# A minibinder on the strand edge of pantetheine-phosphate adenylyltransferase

The starting design was a 63-residue minibinder set against pantetheine-phosphate adenylyltransferase from Sphingomonas. All structures and outcomes described here were computed, and none was tested in the laboratory.

Target: MNRVAVYTGTFDPLTLGHVDIIRRAARLADRLIVGVSTNSLKSPLFTLDQRVASLRREVATIASHIDVQEFAGLAVAFAQTVGAQFVVRGLRSGTDLDYESAMAAMNGTMTPQIDTVFLVAAPAFAPIASSLVKDVARGGGSIEHFVPAAVAAEIRAHTR

Starting design: MKIIDTIYIPLNDDKGGSKLYRFEISDDEEDREKVIKELEKAMKHLSPEKRELAKDIIRRLMQ

The binder's first strand paired with a target strand, Thr6 and Tyr8 making backbone hydrogen bonds to the target's Val120 and Phe118. Binder Asp5 formed salt bridges with target Arg24 and Arg27, and Leu20, on the binder's second strand, lay against target Ser101 and Phe118. The binder's second helix covered the target's Leu28 and Phe86, with salt bridges around the rim.

## The strands and the second helix

Leu20→Lys + Ile57→Asp was predicted to be harmful. Binder Leu20 had touched target Ser101 and Phe118, and binder Ile57 had rested on Leu28 and Phe86. The variant had no reliable placement on the target. Burying charges against these largely nonpolar surfaces was probably costly, though either edit could have been responsible.

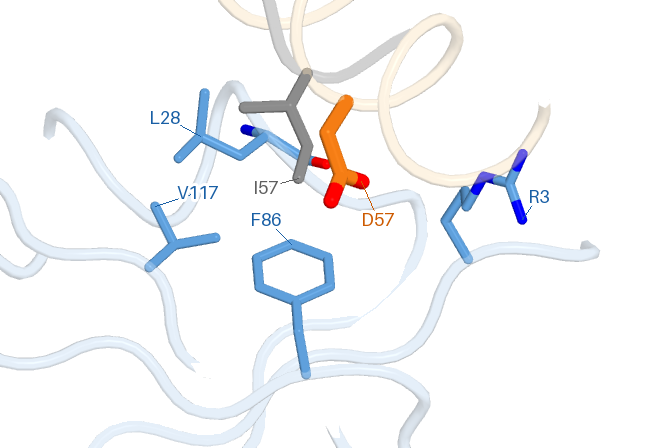
Ile57→Asp laid onto the earlier design's pose, with the old side chain gray, the new one orange, and target Arg3, Leu28, Phe86 and Val117 blue. Throughout, dashed lines are the polar contacts of just the one model drawn; some don't hold up in repeat predictions, and the text doesn't count them.

Asp5→Val + Arg60→Pro ranked worse, and its binding mode was uncertain. Valine could not replace Asp5's salt bridges to the target arginines. Proline gave up the charge that binder Arg60 had paired with target Asp30, and may also have distorted the helix.

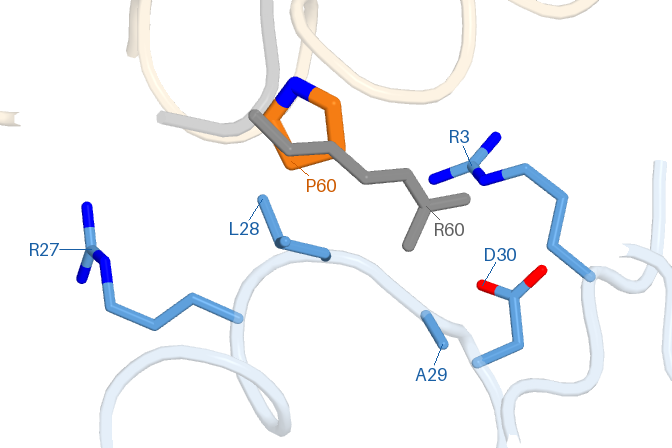
Arg60→Pro near target Arg3, Arg27, Leu28, Ala29 and Asp30.

With Lys50→Glu + Arg60→Ile, predicted binding was reduced and no trustworthy pose emerged. Both original residues had offered positive charge to target aspartates, Lys50 to Asp115 and Arg60 to Asp30. Glutamate would likely repel its partner, while isoleucine could form no salt bridge.

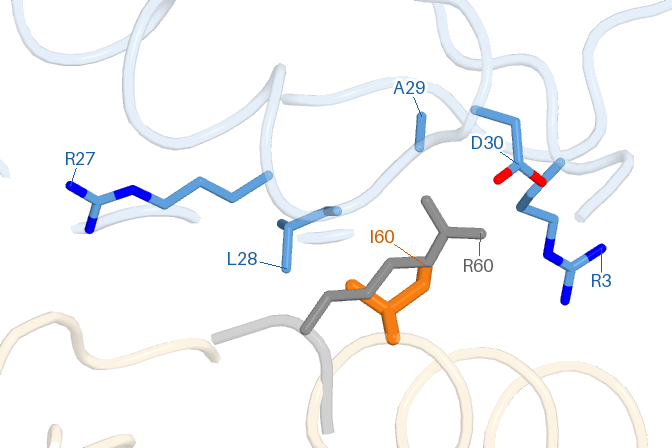
Arg60→Ile beside target Arg27, Leu28, Ala29 and Asp30.

Leu20→Ala + Ile57→Ser was predicted to impair binding, and the complex could not be modelled with confidence. These smaller side chains added no charge, but presumably covered less of the target's Phe118, Leu28 and Phe86.

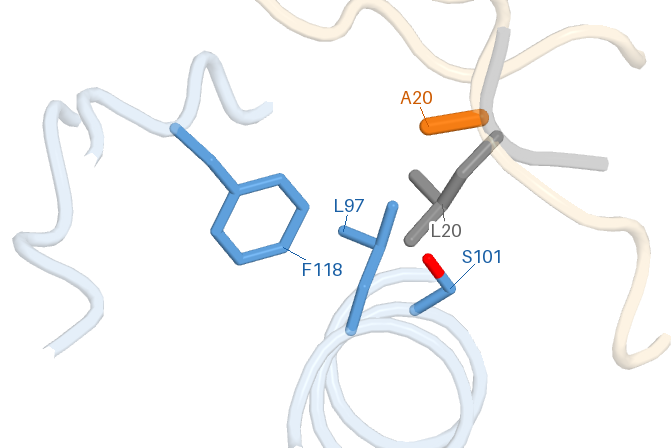
Leu20→Ala facing target Leu97, Ser101 and Phe118.

Leu20→Val + Ala42→Leu also ranked worse, with no dependable pose. Valine is hydrophobic but shorter than leucine, and may have fallen short of target Phe118. Ala42, in the binder's first helix, had no lasting target contact, so a larger residue there might instead have disturbed the binder's own fold.

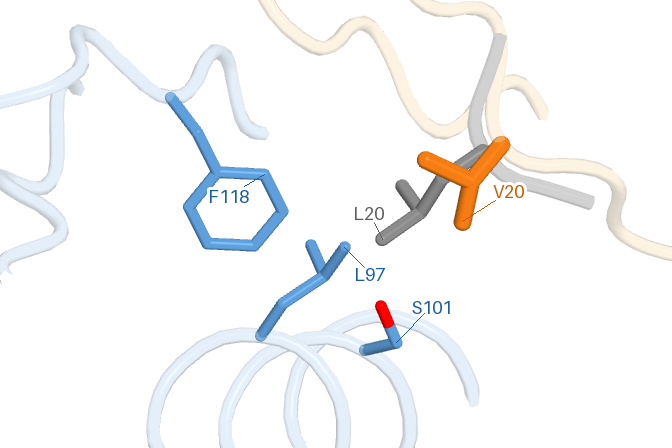
Leu20→Val with target Leu97, Ser101 and Phe118.

## The paired strand and its neighbors

Asp5→Gln, made alone, was predicted to be harmful and left the binder's placement in doubt. Glutamine can form hydrogen bonds, but it is neutral. Negative charge therefore seemed to matter opposite the target's Arg24 and Arg27.

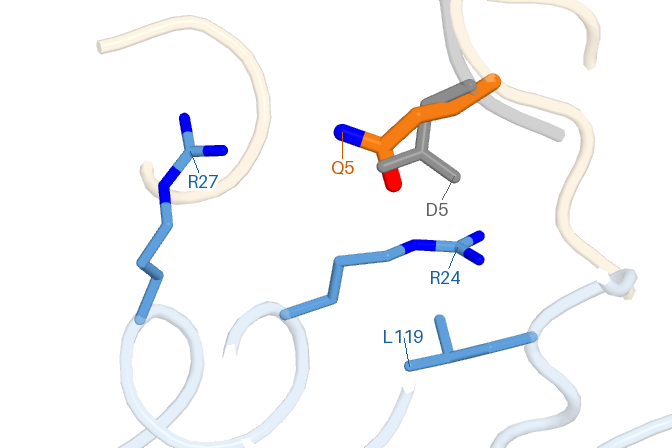
Asp5→Gln near target Arg24, Arg27 and Leu119.

Predicted binding fell with Tyr8→Trp + Ser18→Leu, which gave no convincing complex. Binder Tyr8 had nestled among target Leu91, Leu97, Phe118 and Val120, while Ser18 had touched Ala105. Both replacements were bulkier, and either might have crowded the interface.

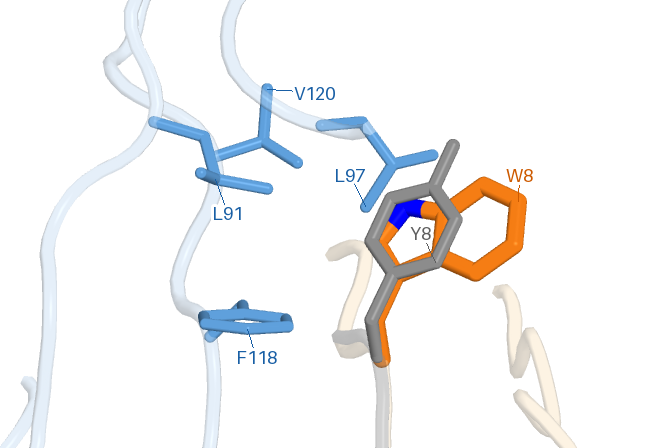
Tyr8→Trp among target Leu91, Leu97, Phe118 and Val120.

Pro10→Gln + His45→Gly ranked far better and became the working design. Binder Pro10 had simply leaned on target Thr116. Gln10 made a backbone hydrogen bond to that residue, hydrogen-bonded to the side chain and backbone of Ser101, and packed against Ser101 and Phe118. Proline lacks a backbone NH, so replacing it plausibly let the strand pairing extend.

Farther along, binder Leu11 now met target Asp115, and Asn12 touched Gly108 and bonded to the backbone of Pro112. The Asp5–Arg27 salt bridge, the Thr6–Val120 backbone bond and Leu20's contact with Ser101 were lost. Binder loop position 45 made no steady target contact before or after, so Gln10 offered the more visible explanation, but the edits were never tested separately.

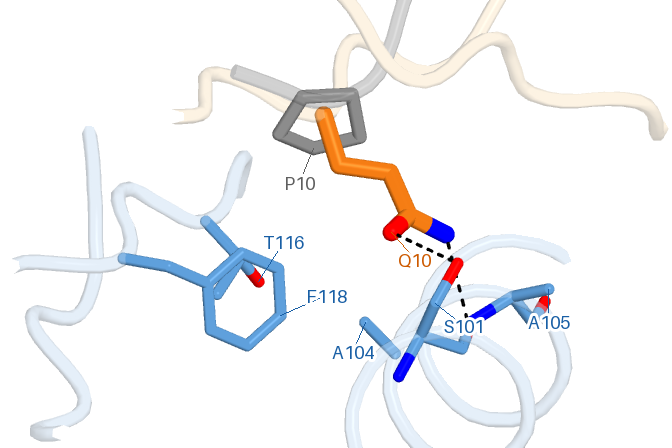
Pro10→Gln with target Ser101, Ala104, Ala105, Thr116 and Phe118.

## The rim and the center of the interface

Glu52→Tyr left predicted binding essentially unchanged and was not kept. Both side chains on the binder's second helix only grazed target Arg3, probably too lightly for their chemistry to matter.

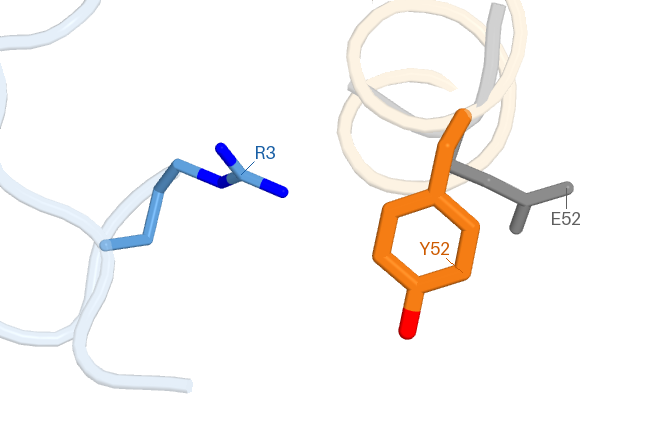
Glu52→Tyr near target Arg3.

Thr6→Ile was predicted to be harmless, but brought no clear gain and was set aside. Like threonine, isoleucine has a branched shape suited to strands, and it rested on target Val120 just as threonine had.

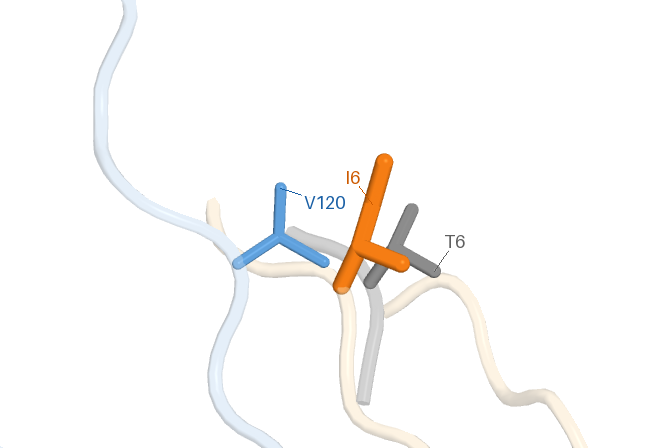
Thr6→Ile against target Val120.

Gln10→Leu + Leu53→Gln ranked far worse. Binder Leu10 kept the backbone bond to target Thr116, but lost the hydrogen bonds to Ser101 and lay against Ala104 and Ala105 instead. On the binder's helix, Gln53 gave up leucine's contact with target Phe86 and bonded to Asp115. Binder Asn12 also lost its hydrogen bonds to Pro112 and Asp115. The result suggested that a backbone bond at position 10 was not sufficient, though the polar residue at 53 could equally have caused the drop.

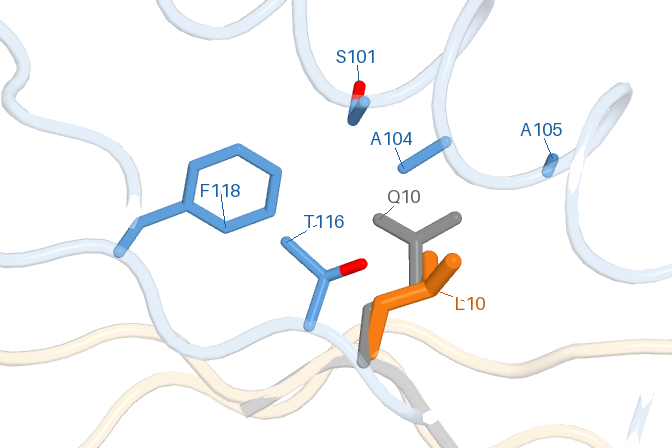
Gln10→Leu with target Ser101, Ala104, Ala105, Thr116 and Phe118.

With Asp5→Glu + Thr6→Ile, predicted binding stayed about level, and the working design stood. Binder Glu5 preserved the salt bridge to target Arg24, and Ile6 the contact with Val120. Position 5 apparently tolerated a longer side chain when it remained acidic.

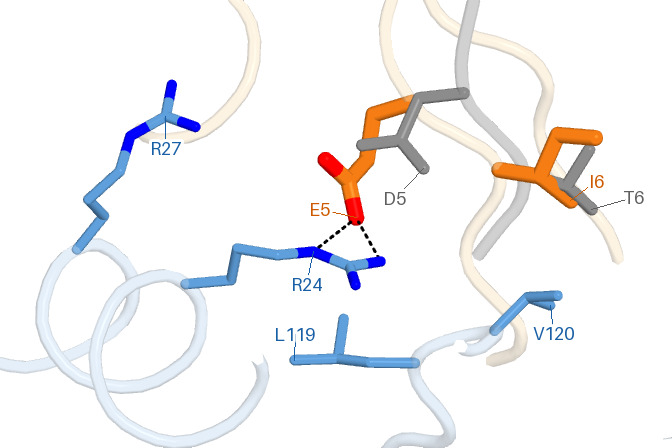
Asp5→Glu + Thr6→Ile alongside target Arg24, Arg27, Leu119 and Val120.

Lys50→Ser + Asp56→Trp was predicted to impair binding greatly. Binder Ser50 hydrogen-bonded to target Asp115, but lost lysine's salt bridge there and its bond to the Pro112 backbone. Trp56 exchanged a salt bridge with target Arg3 for packing across Arg3, Leu28, Ala29 and Asp30. Elsewhere, binder Ile7 left Val117 and Gly16 lost its bond to Thr109. The added packing seemingly could not make up for the missing charge pairs, although each edit's share was unclear.

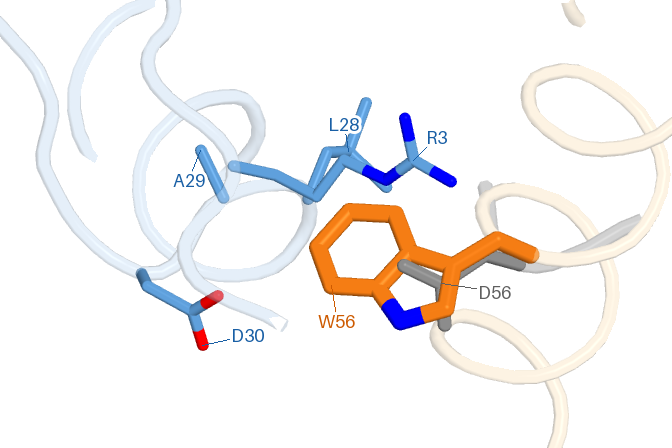
Asp56→Trp beside target Arg3, Leu28, Ala29 and Asp30.

## The first helix and the charged margins

Met43→Val was predicted to be helpful and joined the working design. Neither residue, in the binder's first helix, held a steady contact with the target. Contacts did not explain the gain, which may have come from packing within the binder.

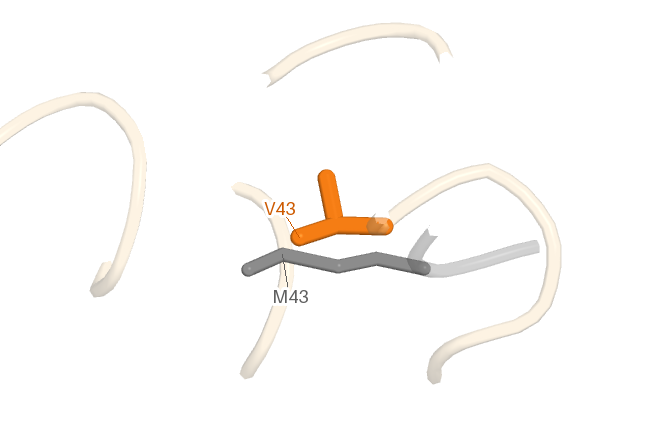
Met43→Val, with no target residue close enough to be drawn.

Asp5→Glu + Arg32→Asn improved predicted binding, and both edits were carried forward. Binder Glu5 retained the salt bridge to target Arg24, while position 32, in the first helix, stayed out of steady contact. Binder Thr6 and Ile57 lost their packing on Val120 and Leu28, respectively, so the contacts gave no evident reason for the improvement. Glu5 had made little difference when paired with Ile6, which hinted at a role for Asn32 without establishing one.

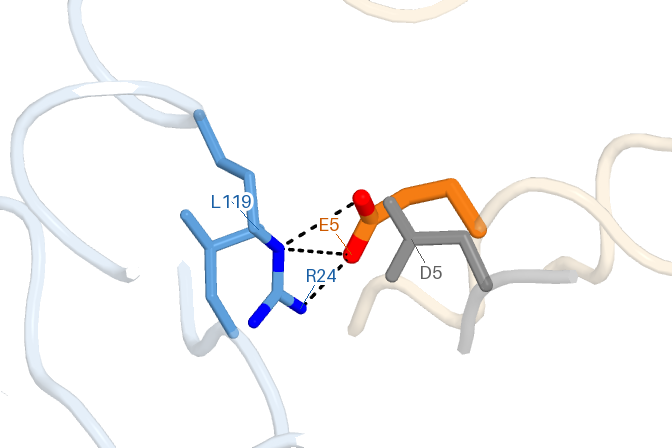
Asp5→Glu near target Arg24 and Leu119.

Arg60→His ranked about the same and was not adopted. Binder His60 still lay on target Leu28 and Ala29, added a contact with Arg3, and replaced the salt bridge to Asp30 with a hydrogen bond. Binder Glu5 and Leu61 picked up contacts with Leu119 and Arg27, while Tyr8 lost Leu91. In this design, a polar side chain that reached Asp30 appeared to be enough.

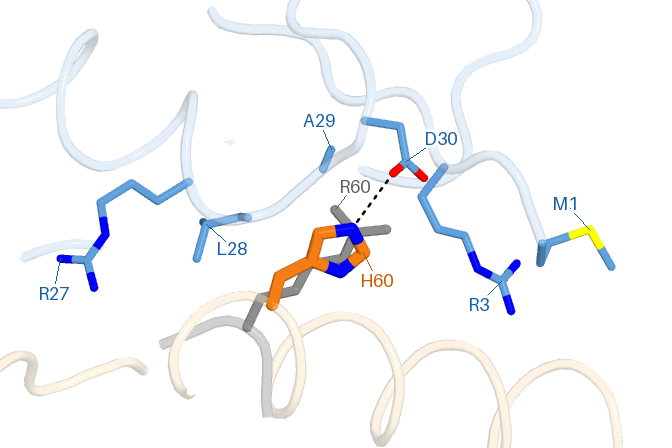
Arg60→His with target Met1, Arg3, Arg27, Leu28, Ala29 and Asp30.

## What this target wants from a binder

The best design carried Asp5→Glu + Pro10→Gln + Arg32→Asn + Met43→Val + His45→Gly. It ranked far better than the start, and its interface was predicted with confidence.

Final design: MKIIETIYIQLNDDKGGSKLYRFEISDDEEDNEKVIKELEKAVKGLSPEKRELAKDIIRRLMQ

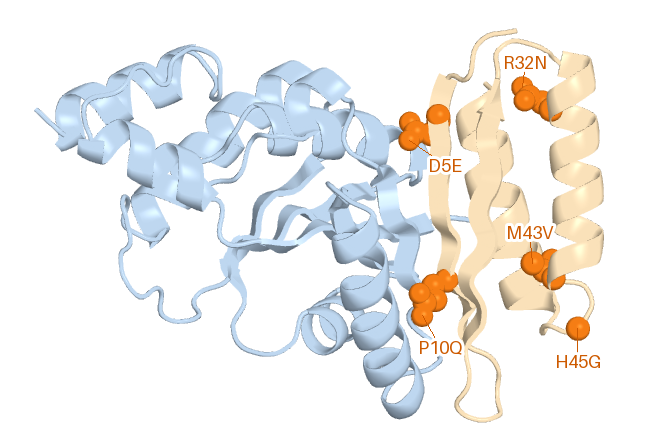
The whole final complex, with the target pale blue, the binder pale orange and side chains that differ from the start as orange spheres.

The predictions favored a binder strand paired with the target's Thr116 and Phe118. Along it, Ile7 and Ile9 covered target Val117, Tyr8 filled the hydrophobic patch around Leu91 and Leu97, Gln10 hydrogen-bonded to Ser101, and Asn12 bonded to the loop around Pro112. Sizeable nonpolar residues at binder positions 20, 53, 57 and 61 covered target Phe118, Phe86 and Leu28.

At the rim, the predictions favored an acid at binder position 5 for target Arg24, lysine at 50 for Asp115, aspartate at 56 for Arg3, and arginine or histidine at 60 for Asp30. Binder positions 6 and 52 tolerated the changes tried, and edits away from the interface could matter too.

The predictions argued against removing the charges at 5, 50 or 56, shrinking or charging 20 and 57, making 53 polar, enlarging 8 and 18, or placing proline or leucine at 10. Only the warning at position 5 rested on a single edit; the others came from paired edits and were less certain.